The target is an HTH merR-type domain-containing protein from a Porticoccaceae bacterium, possibly just one domain of it.

Target sequence: MRGSEMKQKYSIRQLRKHLDITARTIRYYEEIGILKGVKRNKAGSRLYSDWHINQIETIKKMKTSGLSLKQIMSFNAS

Starting nanobody, numbered sequentially like the target: QVQLQESGGGLVQAGGSLRLSCAASGSDVSDDLMGWYRQAPGKQREFVAISYLGRTLYAGSVKGRFTISRDNAKNTVYLQMNSLEPEDTAVYYCNVLHRDVLYWGQGTQVTVSA

Backbone model:
Amino acid sequence: MRGSEMKQKYSIRQLRKHLDITARTIRYYEEIGILKGVKRNKAGSRLYSDWHINQIETIKKMKTSGLSLKQIMSFNAS
Amino acid sequence: QVQLQESGGGLVQAGGSLRLSCAASGSDVSDDLMGWYRQAPGKQREFVAISYLGRTLYAGSVKGRFTISRDNAKNTVYLQMNSLEPEDTAVYYCNVLHRDVLYWGQGTQVTVSA
Repeated sequence: MRGSEMKQKYSIRQLRKHLDITARTIRYYEEIGILKGVKRNKAGSRLYSDWHINQIETIKKMKTSGLSLKQIMSFNAS
Repeated sequence: QVQLQESGGGLVQAGGSLRLSCAASGSDVSDDLMGWYRQAPGKQREFVAISYLGRTLYAGSVKGRFTISRDNAKNTVYLQMNSLEPEDTAVYYCNVLHRDVLYWGQGTQVTVSA
């Protein structure tokens, strides 16, 4: 969290490519509150940080292990 | 490649305790998501607990009674089961997600008698 300003430098395109995940899925996670603190540049485009990468990687692992979205949301809330 | 070996199951009276172990071999799994699941006769396998990067999550039915823990030096995850109820009777499985491959143990039977 602290120092996240210096690490919020990925576009949605870069995040999608790095994580091999659709832009719709990333935006959905933001909509339902799993991804928080998404900043915007002066052009209005979303900027993501290493923290968001780590959160999405964690979500993907939990889905693969067989957890439901509800269980994943509970993990992220704690 | 990872191999998982569960142990510690058995027959116990209601109110009793058991400690399950799941020893991993073949690779270091310290940074991997590991979990416990169970399958009772005639039911689908259900989530019990996970441990990942120092964080845990429990199924509501076991929260407060079961504790997942790790000993990374032994490459092992544990499930301490207290205040056992007959409804906890199941085959308990551990798994690990290692380098995007999910590995399962063979399972250990837990039977809780009234």

All structures and binding changes here come from computer prediction, and none were measured in the lab.

The first mutant combines T56A, D100S and L102F in the nanobody, and it scores far below the starting design. Beforehand, L102 in CDR3 rests against the target's S65, while T56 and D100 only graze the target. The mutant has no reliable pose, so its contacts cannot be read. A rigid phenylalanine may fit poorly where leucine sat, but the three swaps cannot be separated.

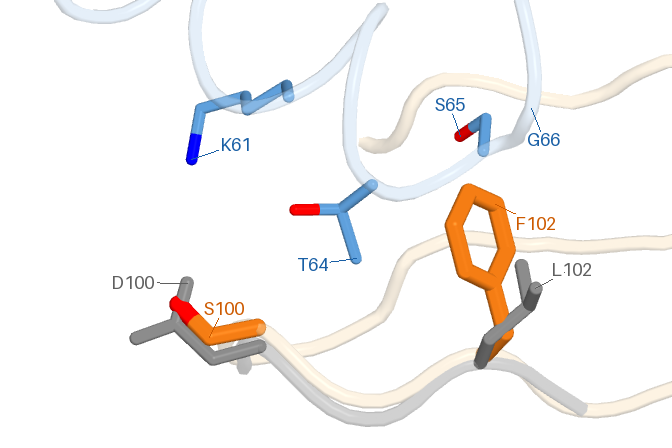
L102F and D100S overlaid on the earlier pose near target K61, T64 and S65, with old side chains gray, new ones orange and target residues blue. Only one of the repeated predictions is pictured each time, with dashes for its possible hydrogen bonds; the text counts only contacts that most of the models share.

I50W, T56V and L97Y together give a large predicted loss. In the starting design, I50 in CDR2 lies against a hydrophobic patch made of the target's M62, L67 and F75, and L97 in CDR3 meets target K61 and T64. Both become bulky aromatics, and the model can no longer place the nanobody with confidence. Crowding is a plausible cause.

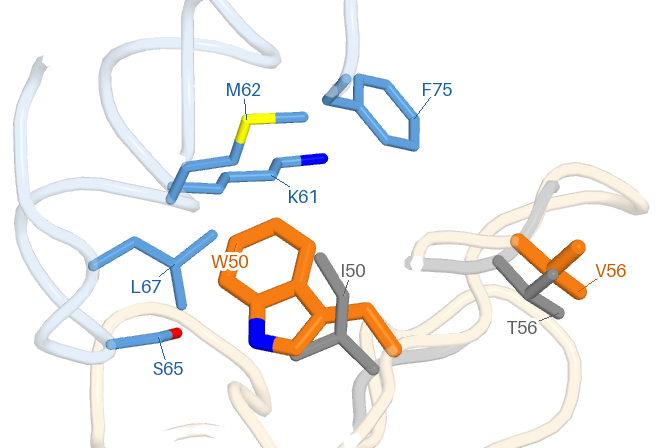
I50W and T56V with target M62, L67 and F75.

The mutant with R55N and L97T comes out behind in the prediction. In CDR2, N55 still touches the target's F75 but lacks the arginine's hydrogen bond to that residue's backbone. The smaller T97 keeps target T64 and lets go of K61, and nanobody I50 loses target M62. Nanobody D100 gains a salt bridge to K61 and L102 reaches T64, which apparently does not make up for the lost packing.

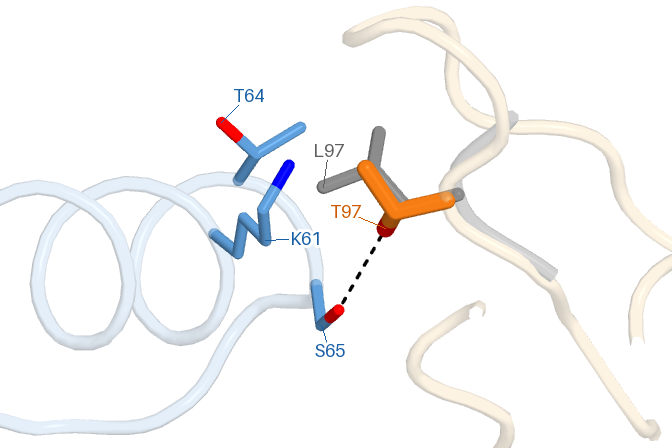
L97T beside target K61, T64 and S65.

With N95R and L97Y, predicted affinity is much lower. N95 in CDR3 originally just brushes the target's S65, so a long, charged arginine may have little room there. No dependable pose emerges to check this. L97Y has now appeared in two large losses, which suggests, without proving, that tyrosine suits the surface at target K61 and T64 poorly.

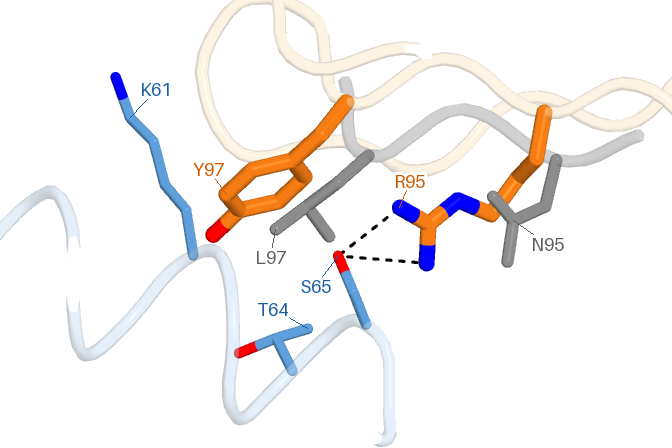
L97Y and N95R near target K61, T64 and S65.

Pairing R55F with T56D is expected to reduce affinity. F55 leaves the target's F75, giving up the backbone hydrogen bond, and settles on T58 and M62. D56 makes no lasting contact. Nanobody I50 also loses F75, and L57 loses target Q71 and S74, so the ring seems to find its new site at the expense of the rest of CDR2.

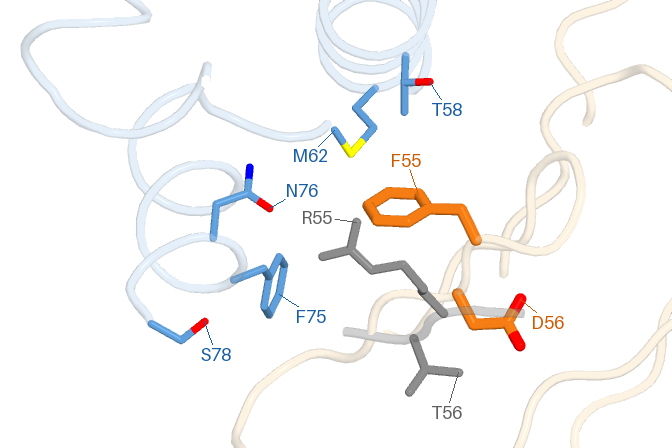
R55F and T56D with target T58, M62 and F75.

The L33G and Y52G mutant falls far behind in the prediction. L33 in CDR1 had covered the target's K61 and M62, and Y52 in CDR2 had covered T58 and K61. Glycine has no side chain to do either job and also makes loops more flexible, which may be why no convincing pose is found.

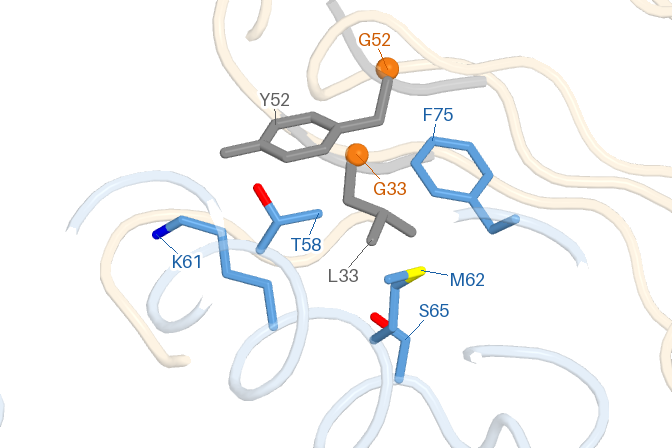
L33G and Y52G overlaid on the earlier pose, with target T58, K61 and M62.

Combining Y52T and L102Y brings a large predicted loss, with the nanobody's placement left uncertain. Threonine is probably too short to replace the tyrosine's packing on target T58 and K61, while position 102 takes on a large ring beside target S65. Either change could be responsible.

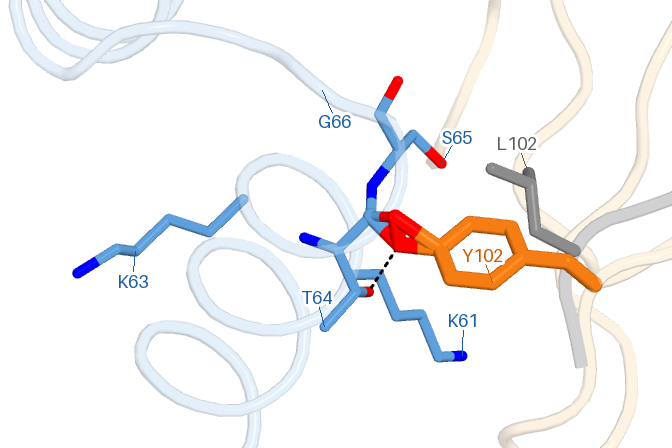
L102Y near target K61, T64 and S65.

A mutant carrying L33I and R55H scores below the starting design. I33 meets the target's K61 and M62 just as leucine did. H55 stays on target F75, but the shorter side chain makes no hydrogen bond to its backbone. That is the visible difference, though isoleucine's branched shape could also matter in ways the contacts do not show.

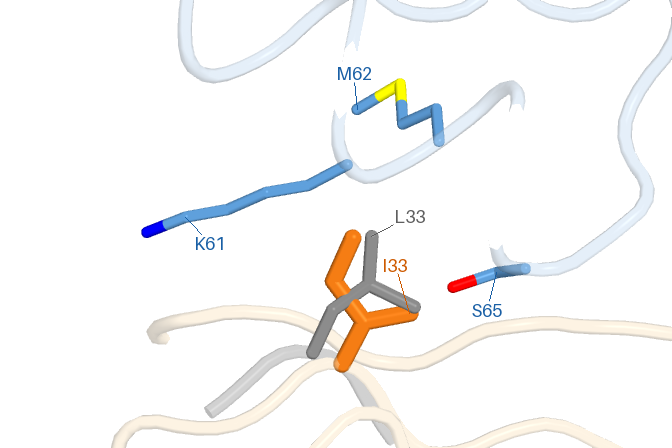
L33I with target K61, M62 and S65.

For Y52E, R55P and D100G, predicted affinity drops sharply and no trustworthy pose remains. Glutamate puts a charge where a ring lay against target T58 and K61. Proline cannot donate the hydrogen bond that R55 made to target F75, and it may distort CDR2. D100 had only a faint contact with K61 to lose.

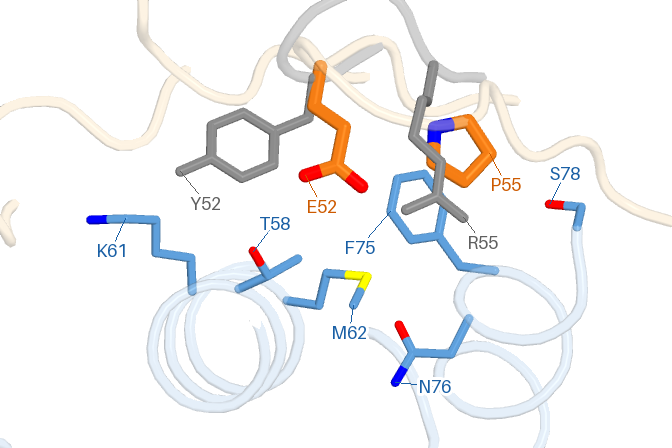
Y52E and R55P overlaid on the earlier pose, with target T58, K61 and F75.

Y52H, L57D and L97N are together expected to reduce affinity greatly. All three make an interface side chain more polar, including L57 in CDR2, which had rested on the target's Q71, S74 and F75. The pose is too uncertain to interpret, but pressing an aspartate against a phenylalanine would mean stripping water from a charge with little in return.

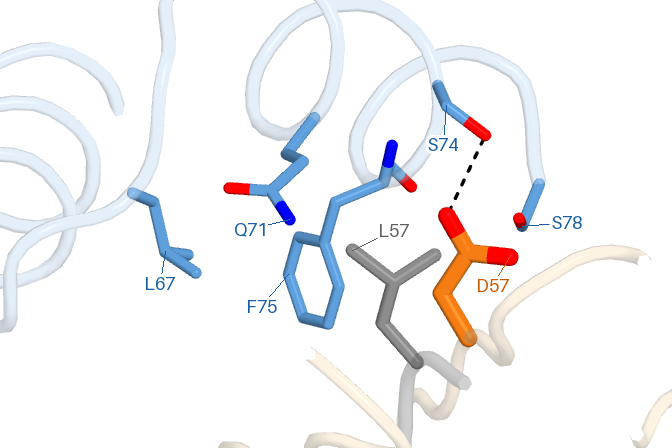
L57D beside target Q71, S74 and F75.

The mutant with L33I, Y52L and L102G scores far below the starting design and has no well-defined pose. The first two swaps stay hydrophobic but reshape the surface facing target T58, K61 and M62, and the third removes the side chain that met target S65. Keeping positions 33 and 52 greasy is not enough in this combination.

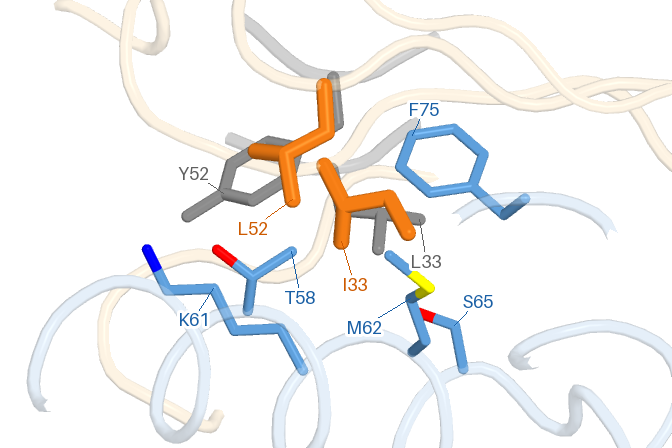
L33I and Y52L with target T58, K61 and M62.

Y58P with V101T leaves predicted affinity about level. Neither nanobody position, in CDR2 and CDR3 respectively, holds a steady contact with the target before or after, which probably explains the tolerance. The neighboring L57 loses target Q71 at no evident cost. The starting sequence remains the best design so far.

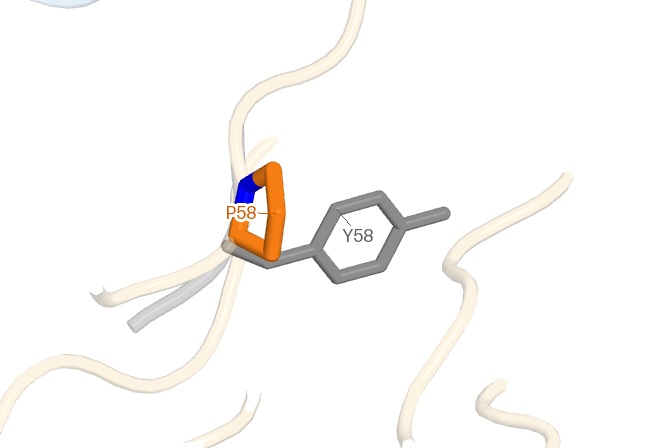
Y58P, with no target residue close enough to be drawn.

The T56V, D100Y and L102S mutant shows a predicted loss. Y100 now lies against the target's K60 and K61, and nanobody Y52 gains a hydrogen bond to K61. V56 remains at the fringe, as threonine was. S102, however, gives up the leucine's packing on target S65 and only skims T64, which may outweigh the additions.

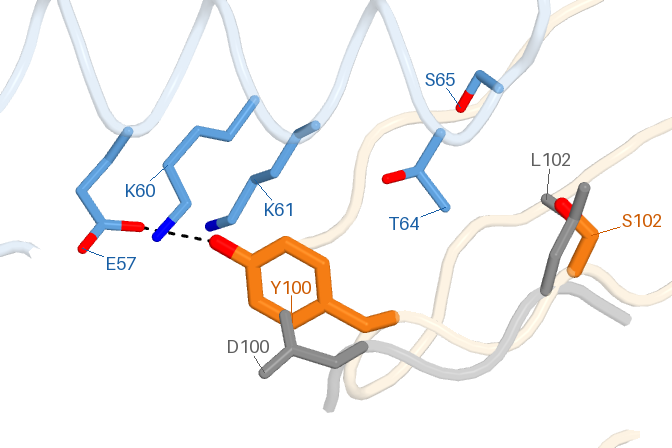
D100Y and L102S with target K60, K61, T64 and S65.

I50L, L57I and L102P come out behind in the prediction. L50 keeps the target's L67 but loses M62 and F75, I57 keeps only F75, and P102 has no stable contact. A new salt bridge from nanobody D100 to target K61 does not rescue the mutant. Leucine and isoleucine are the same size, so the thinner packing suggests that branching matters on this patch.

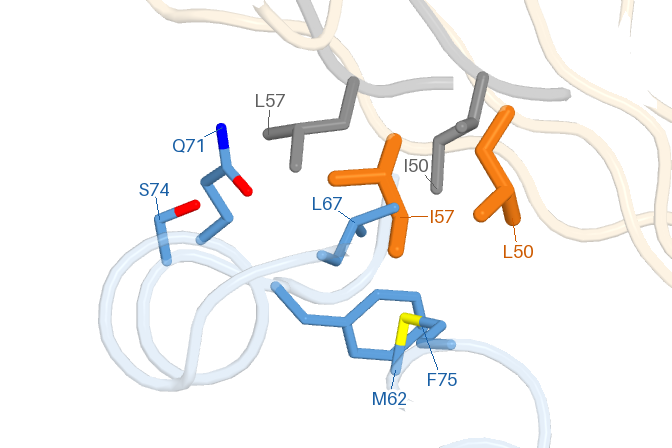
L57I and I50L with target M62, L67, Q71 and F75.

With R55K and L57Y, the prediction is essentially unchanged. K55 drifts out of contact with the target, while Y57 trades target Q71 and S74 for M62 and stays on F75. The nanobody's framework residue F47 picks up F75 as I50 loses it. The aromatic packing may offset what the arginine supplied, and neither swap is kept.

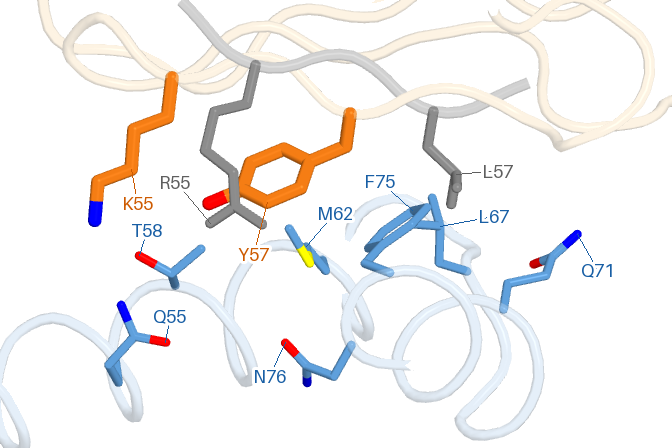
L57Y and R55K with target M62, Q71 and F75.

Y52R and L97I give a predicted gain over the starting design. R52 leaves the target's T58 and K61 for F75, where arginine's long chain and flat charged tip can lie against an aromatic ring. I97 keeps target K61 but not T64. The rest of the nanobody shifts too: L33 moves from K61 to F75, and I50 loses M62. In the framework, Y37 exchanges its hydrogen bond to the backbone of target S65 for packing, and R45 gains one to the backbone of T64.

Closer enclosure of F75 may underlie the gain, although neither swap can be credited alone. Both are carried forward in what becomes the best design so far.

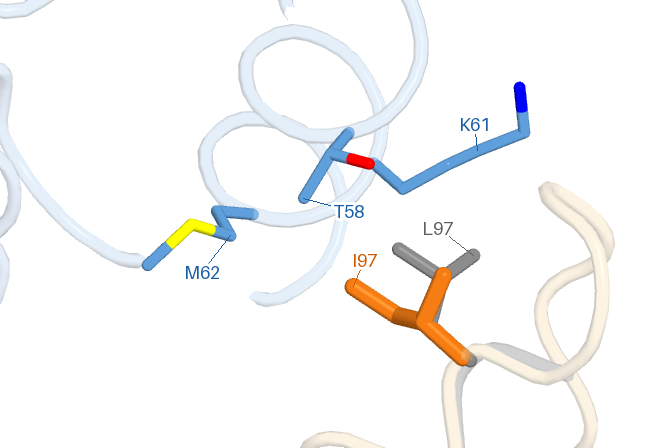
L97I with target T58, K61 and M62, the old binder overlaid on the new pose.

Adding L33A and L57G to that design causes a large predicted loss. L33 had been resting on the target's M62 and F75, and L57 on Q71 and F75. Trimming both removes much of the nonpolar cover around F75, a likely reason that the model finds no secure pose.

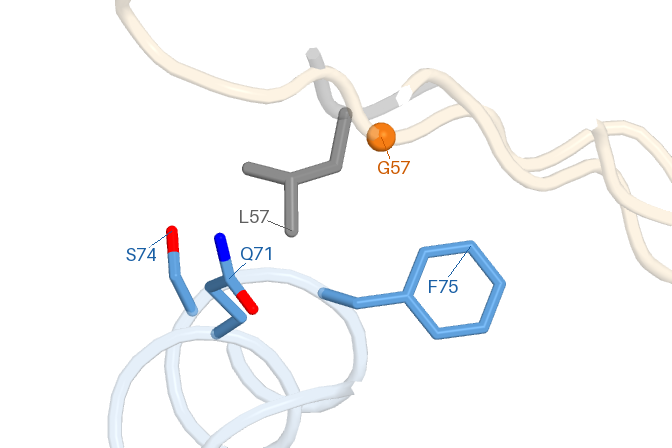
L57G near target Q71, S74 and F75.

The mutant with R52F, I97F and D100N scores below the best design so far. F52 touches target T58 as well as F75, and F97 touches T64 as well as K61. N100 loses the aspartate's packing on target E57 and its backbone hydrogen bond to K61. Several starting contacts return, including the hydrogen bonds from nanobody Y37 and R55, while L33 leaves F75 and R45 loses the backbone of target T64 and S65. The rings may be pushing the nanobody back toward its earlier seating.

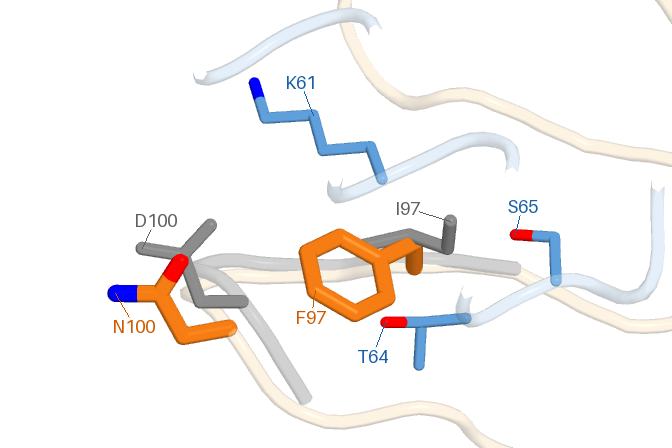
I97F and D100N with target K61, T64 and S65, the old binder overlaid on the new pose.

L33Y, S51G and D100N are expected to enhance affinity over the best design so far, and all three are kept. Y33 retains the target's M62 and F75 and extends to T58. G51, like the serine, hardly meets F75. N100 keeps the packing on target E57 and the backbone hydrogen bond to K61, and adds hydrogen bonds to N54 and T58. A neutral amide may sit more comfortably than aspartate beside the acidic E57. The same swap made no steady contact in the previous mutant, so its value probably depends on its neighbors.

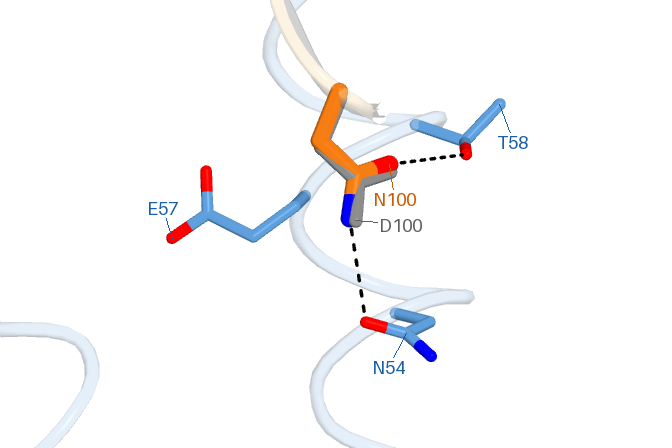
D100N with target N54, E57 and T58.

The best design overall carries L33Y, S51G, Y52R, L97I and D100N. It scores above the starting nanobody, and its predicted interface is of moderate confidence.

Final sequence: QVQLQESGGGLVQAGGSLRLSCAASGSDVSDDYMGWYRQAPGKQREFVAIGRLGRTLYAGSVKGRFTISRDNAKNTVYLQMNSLEPEDTAVYYCNVIHRNVLYWGQGTQVTVSA

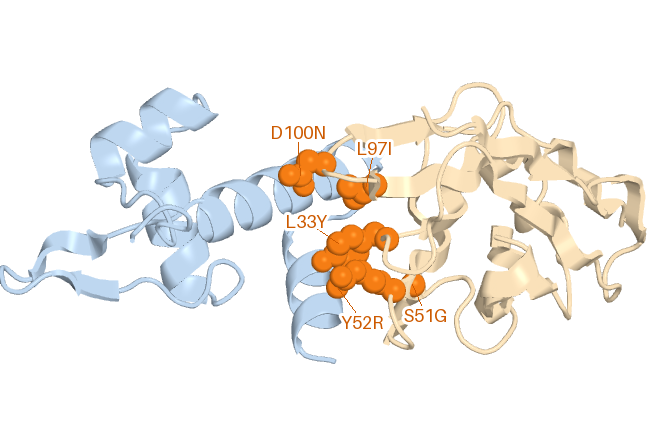
The final complex, with the target pale blue, the nanobody pale orange and side chains that differ from the start as orange spheres.

The predictions favor a binder that covers the target's hydrophobic M62, L67 and F75, with F75 at the center. That calls for substantial side chains: tyrosine at nanobody position 33, isoleucine at 50, arginines at 52 and 55, and leucine at 57, supported by framework F47 on target L67 and Q71.

Along the target helix from N54 to S65, they favor mid-sized aliphatic residues combined with hydrogen bonding. Nanobody I97 lies on target K61, L102 on T64, and framework Y37 and W104 on S65. R45 bonds to the backbone of T64 and S65, N95 to S65, and the neutral N100 to N54 and T58.

The predictions disfavor cutting positions 33 and 57 down to glycine or alanine, placing aspartate at 57, putting large rings at 50, 97 or 102, and shrinking 97 or 102. Salt bridges to target K61 do not appear to compensate for lost packing. Every mutant combines several swaps, so these preferences are inferences from combinations.